Designing a nanobody against an aminoglycoside phosphotransferase domain

A tyrosine on a helix near the N-terminus was the landmark of this site, which also took in loops, short strands and helices from later in the chain. The target was an aminoglycoside phosphotransferase domain-containing protein from leotiomyceta, possibly a single domain of it, and the binder was a 117-residue nanobody. All structures and binding outcomes here came from computer prediction, and none was measured.

Target sequence: MDHLPGDNYIYIRGSLAASLPCQLATVKSLARFFAQSWLNARPIDPAQVSTTVNECVAMFHHLSNDLPSRFKSHATQLQGILPMLRSGEHPVVLTHGDLNEMNILVDHASGKITGVVDWAEASFQPFGFTLYALDNALGSMGPDGWEYFDNADYLRNEFWSTFSRLVGGLSKPVMESIRLARVAGLLIRYGTNYNKDFRGMIGVRDSSDASLRYLDALLSD

Starting nanobody: QVQLQESGGGLVQPGGSLRLSCAASGSIGPFVFMGWYRQAPGKQRELVAAINSGGGTYYADSVKGRFTISRDNAKNTVYLQMNSLKPEDTAVYYCTAADAVTPPFYWGQGTQVTVSS

Here is the predicted structure of the unmutated complex.
């Protein structure tokens, strides 16, 4: 009977990019998706928070020690997330784990997100580790490097305005913590190889890896 | 390192046909996405056709019924059969692929297709 309508974002993002109304609908729908994740955060459980903090400490340590030197200052800054996780001001949420362009379904005519699929990698993580999905709504990697859409700054502002309104406003310290979580998500996704059976990083990418071009582009903001 | 190599481009008259091939080397696993983009001078790059690991396909409206994408997983190769070619199909055609384990999109260097009398 019913099914998830829409096309995979990877297939139609080029045609969506030709229509500002469609691009707006996509980023506003994405903001709603992230807002629902934020609002559905688990109640604070000290043992759960402690486990998440310990995992982050270990992960941030590996990133700051092992990434190519040009990324180490970004990795060092991630420590700023830890106090906000401990206080509960930065929530731990159900996180998709692989929120890429194949796993987001979009209505071709409107640009609205109609579904998110393939939750096999879902886990509880600090909010913001999958915010690279926003970056992929603002641009894409081409043969000559990363290319932002012409309207990227406007669309980014519309995402954050929509998200903030839906969650009831955000303080500056919480916004900074979310910014750091986006950086962590980028470093993990594009800076490491991971094995889900191993439940962590199996190593960092060397300086010649094409995946690091994403970090060069997306962290330079 | 993954490398994508396109072949099969060239000059053809309107109404003619070409078959593009893209062979991938250095892959650490099967690609979940393989596809063809094209870019004409002064135009934005557009996705022409794509195929996923399960054989599901996508075609741009401008090429539906004329172009057919297929893949040979044993050879790590994707093909684009282009029939009933029109001058507006003139572009550089780029192969692209995405790995399920490795998030970056890989790109070939491109092959020229020119449709003119």
């Amino acid at each position: 009977m019913d099914h998830l309508p829409g096309d995979n974002y990877i297939y139609i993002r080029g045609s969506l990019a030709a229509s500002l109304p469609c691009q707006l609908a996509t980023v506003k729908s994405l903001a709603r998706f992230f807002a629902q994740s934020w609002l559905n955060a688990r109640p604070i459980d000290p043992a759960q928070v402690s486990t998440t903090v310990n995992e982050c400490v270990a992960m941030f340590h590996h990133l700051s020690n092992d990434l190519p030197s040009r990324f180490k200052s970004h990795a060092t800054q991630l420590q700023g997330i830890l106090p906000m996780l401990r206080s509960g001001e930065h929530p731990v949420v159900l996180t998709h784990g692989d929120l890429n362009e194949m796993n987001i379904l979009v209505d071709h005519a409107s640009g609205k997100i109609t579904g998110v699929v393939d939750w096999a990698e879902a886990s509880f993580q600090p909010f913001g580790f999958t915010l690279y999905a926003l970056d992929n709504a603002l641009g894409s990697m081409g043969p000559d490097g990363w290319e932002y859409f012409d309207n990227a700054d406007y669309l980014r502002n519309e995402f954050w305005s929509t998200f903030s309104r839906l969650v009831g406003g955000l303080s500056k310290p919480v916004m900074e913590s979310i910014r750091l979580a986006r950086v962590a998500g980028l470093l993990i996704r594009y800076g490491t190889n991971y094995n889900k059976d191993f439940r962590g990083m199996i190593g960092v990418r060397d300086s010649s890896d094409a995946s690091l071009r994403y970090l060069d582009a997306l962290l330079s903001d | 390192q993954v490398q994508l190599q396109e072949s099969g481009g060239g000059l053809v008259q309107p109404g003619g046909s070409l078959r593009l091939s893209c062979a991938a080397s250095g892959s650490i696993g099967p690609f979940v996405f393989m596809g063809w983009y094209r870019q004409a001078p002064g135009k934005q790059r557009e996705l022409v056709a794509a195929i996923n690991s399960g054989g599901g396909t996508y075609y741009a409206d401008s090429v539906k019924g004329r172009f057919t994408i297929s893949r040979d997983n044993a050879k790590n190769t994707v093909y684009l059969q282009m029939n009933s070619l029109k001058p507006e199909d003139t572009a550089v055609y780029y192969c692209t692929a995405a790995d399920a384990v490795t998030p970056p999109f890989y790109w070939g260097q491109g092959t020229q297709v020119t449709v003119s009398s």

Numbering runs sequentially along each chain, without an antibody scheme. In the starting model, the target's tyrosine, Y11, lay against binder residues F33, L47, A50 and Y58. The binder's CDR3 reached target I10, R189, S211 and Y214. Its framework residues R45, Y94 and W107 covered the target's M141 to P143 stretch, and R45 formed a salt bridge with target E147. A script chose the changes and applied them to the best design so far, called the incumbent.

1. Against the starting design, P104Y likely lost on binding. The CDR3 proline had rested on target S211 and Y214, and with tyrosine the nanobody could not be placed confidently. A compact ring that restrains the backbone may have suited this helix surface better than a large aromatic. The starting design remained the incumbent.

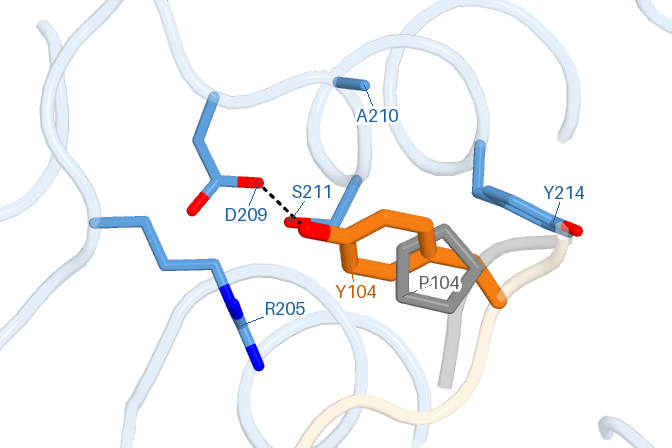
P104Y near target A210, S211 and Y214, with the old side chain in gray, the new one in orange and target residues in blue. These views use one predicted model apiece and draw its polar contacts as dashes; a bond that most other predictions lack is treated as absent in the text.

2. Y58R was evaluated for its effect on binding, and the predicted call was unfavorable. In CDR2, the tyrosine had packed against target Y11 and I12, whereas the arginine variant gave no reliable pose. A flexible, charged side chain was plausibly a poor substitute for a flat ring on these largely nonpolar neighbors. The change was dropped.

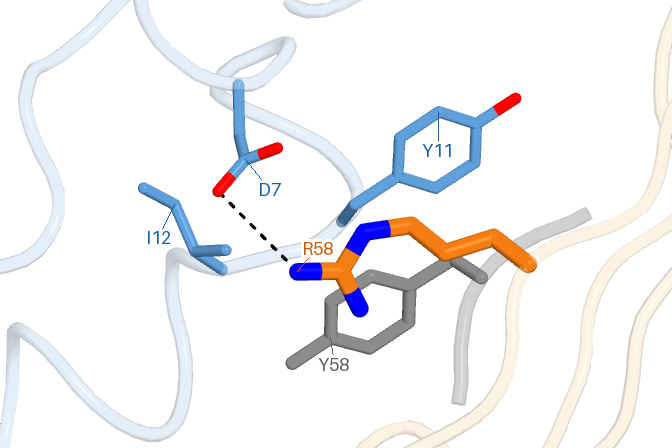
Y58R beside target D7, Y11 and I12.

3. The F105P change was predicted to compromise affinity severely. This CDR3 phenylalanine had touched target I10 with its side chain and hydrogen-bonded to target Y214 through its backbone. No trustworthy complex emerged with proline, which has no amide hydrogen and here made a third consecutive proline. Either the missing ring or the altered backbone could have been responsible, and the incumbent stood.

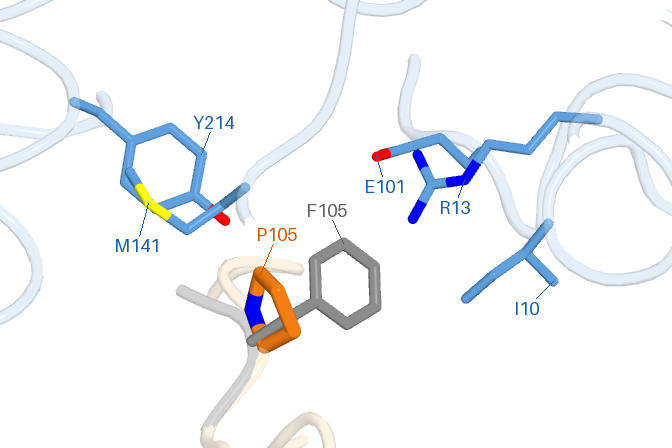
F105P laid onto the earlier design's pose, near target I10, R13 and Y214.

4. Y58L with P103G was likely, relative to the incumbent, highly detrimental to binding. Binder Y58 had covered target Y11 and I12, and binder P103 had leaned on target R189. The variant's placement was too uncertain to read new contacts from. Leucine removed an aromatic face and glycine presumably loosened CDR3, but this design could not divide the blame. Neither was kept.

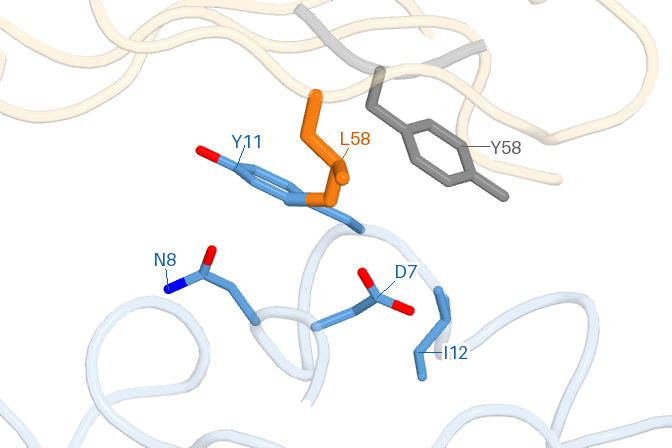
Y58L near target N8, Y11 and I12.

5. Under N52R, the interface was predicted to become stronger. The CDR2 asparagine had only grazed target Y11, and arginine grazed both Y11 and target M102. Its longer reach may have helped it span the two, although such light contacts did not fully explain the gain. This design became the incumbent.

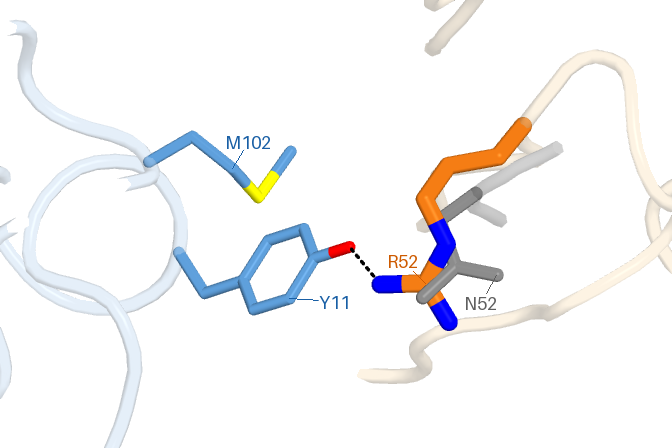
N52R with target Y11 and M102.

6. Against the incumbent, F105A likely tied on binding. Alanine gave up the contact with target I10 and touched target S211, while the backbone hydrogen bond to target Y214 passed to binder P104. Binder R45 gained a hydrogen bond to the backbone of target M141, but binder F33 left I10 and P104 left S211. The ring thus seemed dispensable, suggesting that proline's problem in design 3 lay in the backbone. The incumbent kept F105.

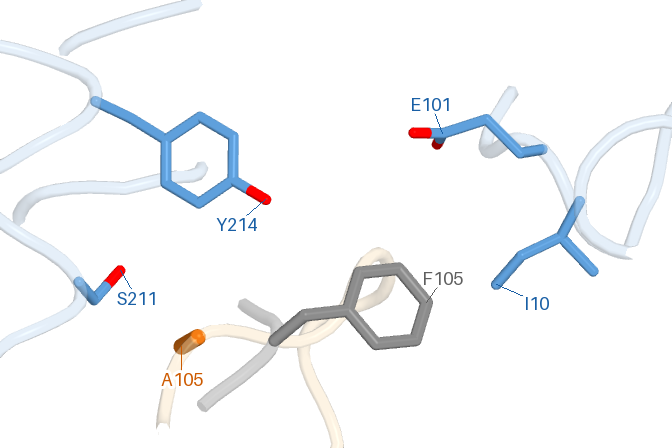
F105A among target I10, E101, S211 and Y214.

7. R52I was assessed next, and the computed call on binding was unfavorable. Isoleucine brushed target Y11 and M102 just as arginine had, so the contacts did not account for the loss. Length or a polar tip may have mattered more here than hydrophobicity. Arginine stayed.

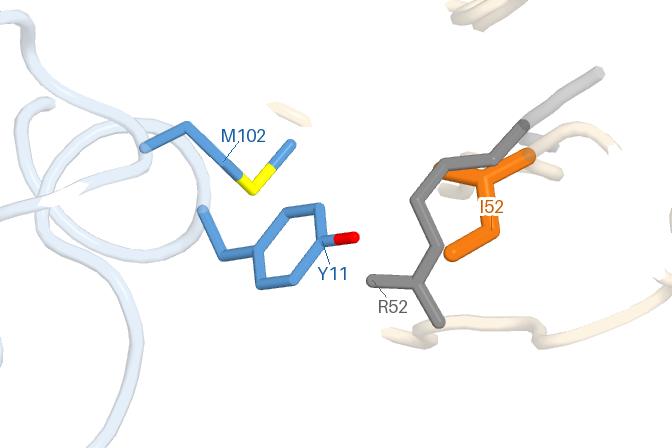
R52I with target Y11 and M102.

8. The F33I change was expected to weaken affinity for the target. In the incumbent, this CDR1 phenylalanine lay against target I10 and M102. Isoleucine kept M102 but exchanged I10 for target Y11. The smaller, branched side chain probably filled the space among these three residues less well than a ring, and it was not adopted.

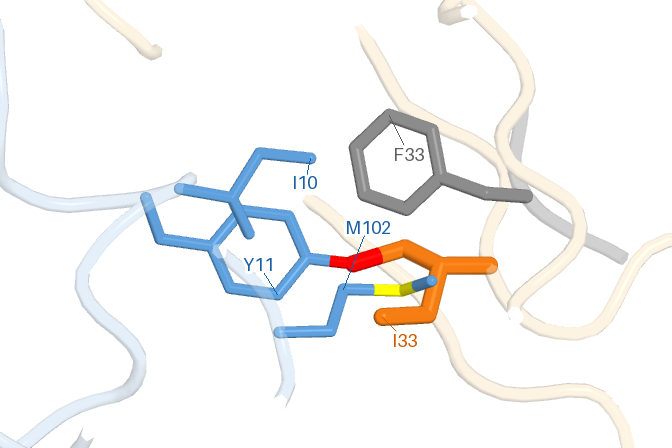
F33I among target I10, Y11 and M102.

9. P103E with F105Y was likely neutral for binding. Where proline had simply touched target R189, glutamate formed a salt bridge with it, hydrogen-bonded to target Y190 and packed on Y190 and Y214. It also came close to the like-charged target E101. Binder Y105 traded the phenylalanine's contacts with I10 and Y214 for a backbone hydrogen bond to target R213. Elsewhere, binder Q44 and T102 picked up target A17 and I10, respectively, while binder F33 lost I10 and P104 lost S211. Gains and costs may have cancelled, and neither change was carried forward.

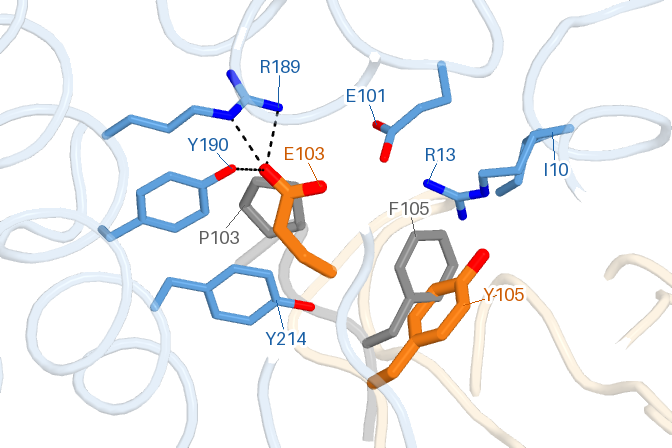
P103E and F105Y with target I10, E101, R189, Y190 and Y214.

10. Under P104E, the modelled interface became much weaker. The proline's packing on target S211 and Y214 gave way to an uncertain pose. Glutamate removed the backbone restraint and may have brought negative charge too near target D209. Taken with design 1, this suggested that the position needed proline's shape or stiffness, and P104 stayed.

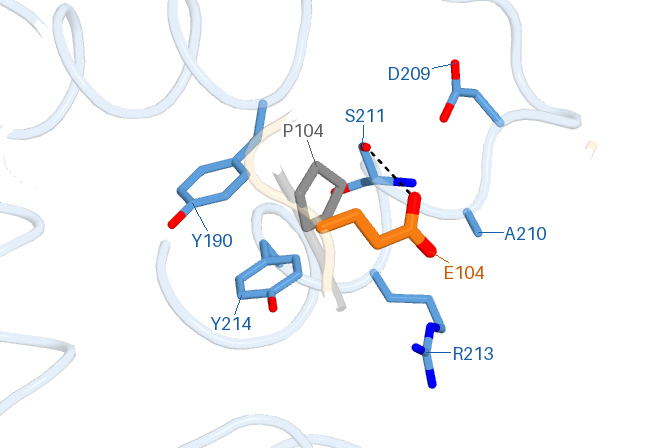
P104E near target D209, S211, R213 and Y214.

11. Against the incumbent, R52Y with Y58S likely lost heavily on binding. Binder R52 had skimmed target Y11 and M102, and binder Y58 had packed on Y11. With both replaced, no dependable pose was found. The pair disturbed two neighbors of the target's tyrosine at once, so their separate effects were unknown. Both were discarded.

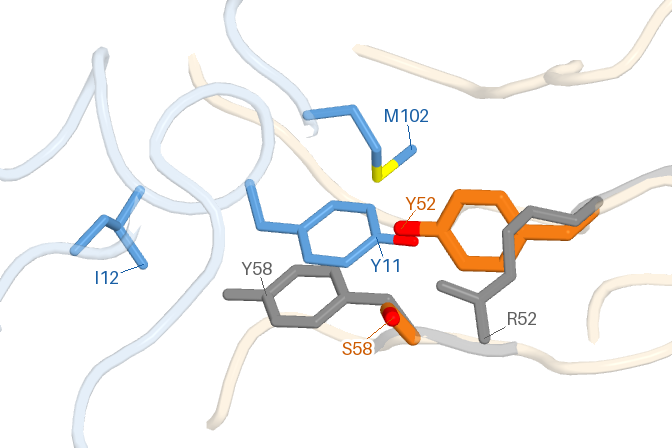
R52Y and Y58S laid onto the earlier design's pose, beside target Y11, I12 and M102.

12. Y58L was evaluated alone, and the predicted call on binding was strongly unfavorable. The tyrosine's contact with target Y11 was removed, and again the complex could not be modelled with confidence. This change could therefore have sufficed for the loss in design 4. Since neither leucine nor arginine had replaced it adequately, tyrosine appeared to offer more than bulk or hydrophobicity. It was retained.

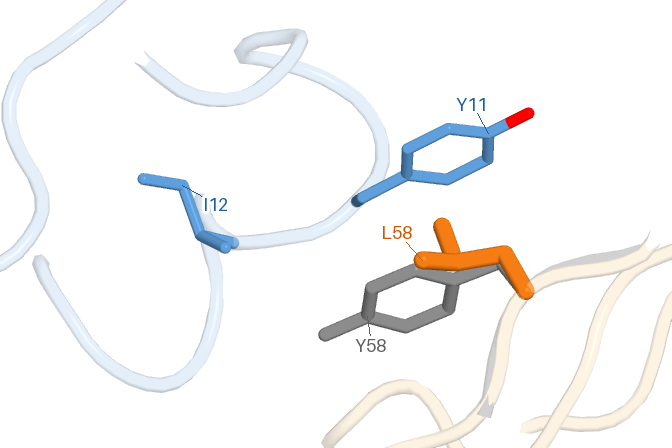
Y58L laid onto the earlier design's pose, beside target Y11 and I12.

13. The P103I change was predicted to boost affinity for the target. Proline had reached only target R189, whereas isoleucine packed on both R189 and Y190. It plausibly buried more surface against the arginine's aliphatic stem and the tyrosine ring, without the charge that glutamate had brought near target E101. The new incumbent carried R52 and I103.

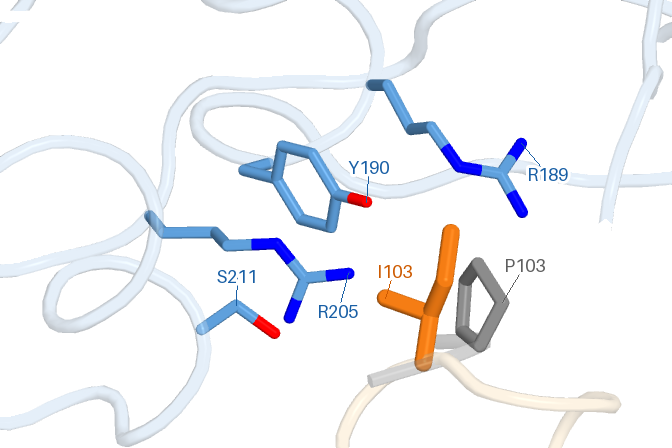
P103I with target R189, Y190, R205 and S211.

14. T102D was likely, relative to the incumbent, neutral for binding. The binder's CDR3 threonine had made only faint contact with target R189. Aspartate formed a salt bridge with it and a backbone hydrogen bond to target Y214, but sat near target E101, and binder P104 lost target S211. As in design 9, repulsion from the neighboring acid may have offset the salt bridge. Threonine stayed.

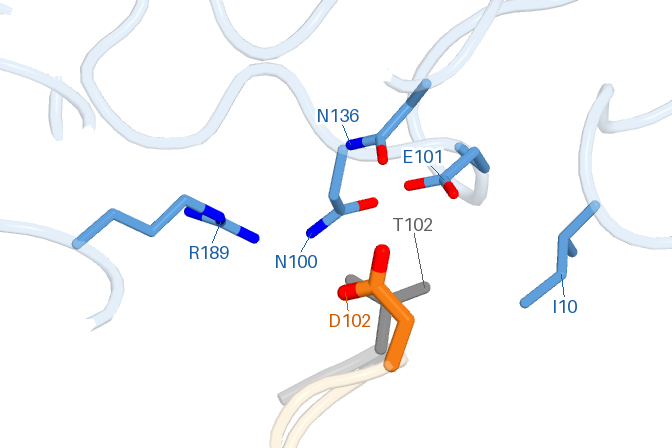
T102D near target N100, E101 and R189.

15. Under R52K with Y58F, the interface was expected to become weaker. Lysine packed on target M102, as arginine did by this stage, and phenylalanine packed on target Y11 as tyrosine had. Binder F105 even gained a backbone hydrogen bond to target Y214, so the contacts left the loss unexplained. The missing guanidinium, the missing hydroxyl or both could have mattered. The incumbent was unchanged.

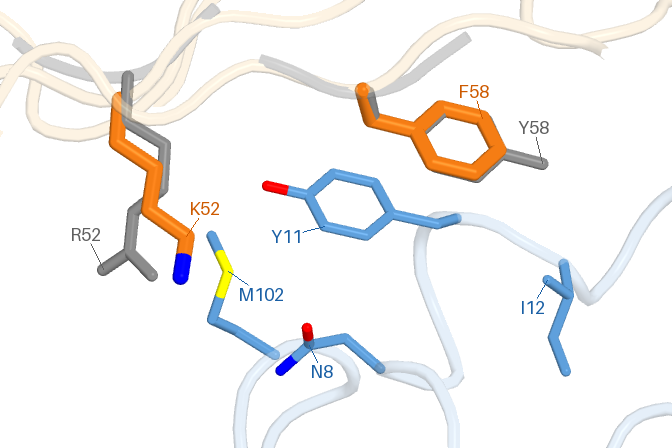
R52K and Y58F with target Y11, I12 and M102.

16. Against the incumbent, V101G likely won on binding. The binder's CDR3 valine had rested on target N100, whereas glycine made backbone hydrogen bonds to target N100 and R189. Binder T102 also gained packing on target I10, and binder F105 a backbone hydrogen bond to target Y214. Removing the side chain probably let the loop approach this polar patch more closely. G101 joined R52 and I103 in the incumbent.

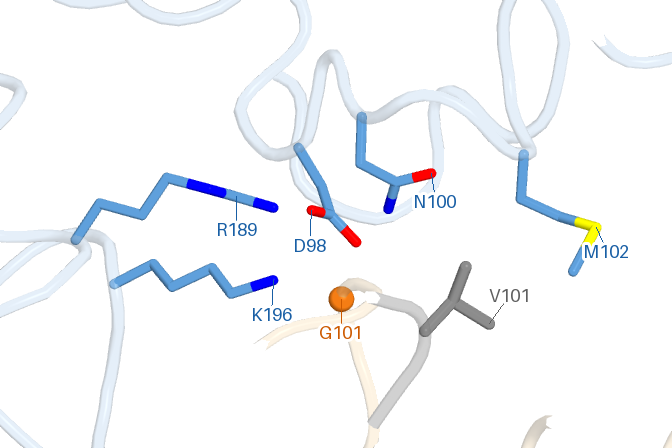
V101G near target D98, N100, M102 and R189.

17. R52S was evaluated, and the computed call on binding was strongly unfavorable. Arginine had packed on target M102, while serine made no lasting contact with the target. Binder T102 lost target I10, and a new hydrogen bond from binder Q1 to the backbone of target S208 evidently did not compensate. Serine was probably too short, consistent with arginine's predicted advantage over asparagine and isoleucine. R52 was kept.

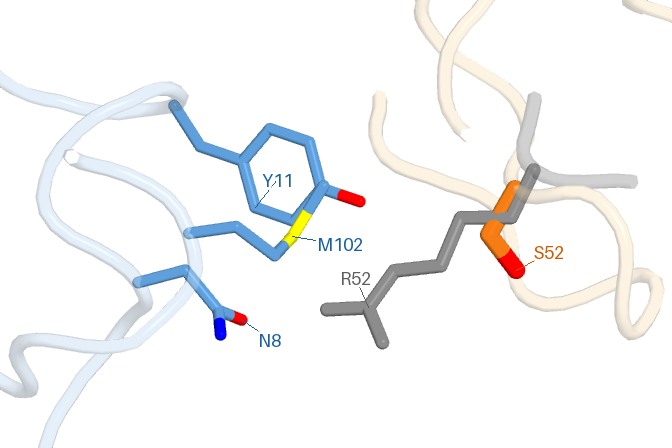
R52S with target N8, Y11 and M102.

18. Together, A98K and I103P were predicted to boost affinity. In CDR3, alanine had made no stable target contact, whereas lysine packed on target M102. The restored proline kept isoleucine's contacts with target R189 and Y190 but not the one it had acquired with Y214, which binder P104 took up. Binder Y58 gained a hydrogen bond to the backbone of target Y11, and binder Y94 gained packing on target P143. Three contacts disappeared: binder A50 with Y11, binder T102 with I10, and the hydrogen bond from binder G101 to R189. Lysine's reach offered a plausible explanation, but neither change was tested alone on this incumbent. Both were kept.

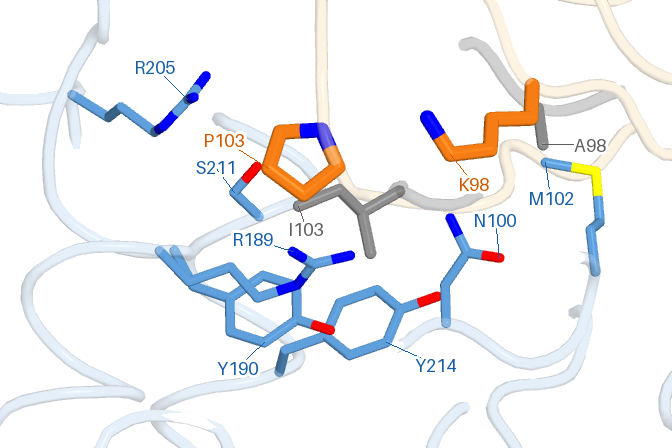
I103P and A98K with target N100, M102, R189, Y190 and Y214.

Design 18 was the best overall, with a confidently modelled interface and far better predicted binding than the start. It differed from the starting nanobody by N52R, A98K and V101G, since position 103 had returned to proline.

Final nanobody: QVQLQESGGGLVQPGGSLRLSCAASGSIGPFVFMGWYRQAPGKQRELVAAIRSGGGTYYADSVKGRFTISRDNAKNTVYLQMNSLKPEDTAVYYCTAKDAGTPPFYWGQGTQVTVSS

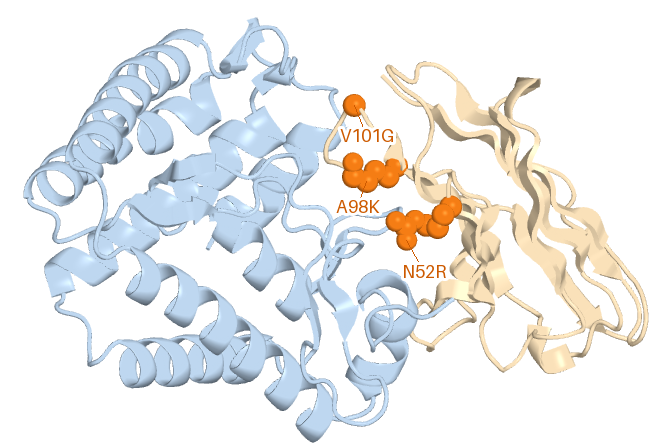
The final complex, with the target in pale blue, the binder in pale orange and the side chains that differ from the start as orange spheres.

The predictions favored a binder that surrounded target I10, Y11 and M102 with aromatic rings and long side chains. That meant phenylalanine at binder position 33, tyrosine at 58 and arginine at 52, with the last two hydrogen-bonding to Y11 in the final model. Lysine at 98 added cover on M102, although it was only tested in a pair. Binder L47 on Y11, and R45, Y94 and W107 on target M141 to P143 and E147, also carried the interface but were never varied.

In CDR3, the predictions favored glycine at 101 beside target N100, isoleucine or proline at 103 against target R189 and Y190, and proline at 104 against target S211 and Y214. Position 105 tolerated losing its ring but not becoming proline. They argued against shorter side chains at 52, isoleucine at 33, nonaromatic residues at 58, and tyrosine or glutamate at 104. Designs that paired an acid with target R189 brought no predicted gain, perhaps because target E101 lay so close.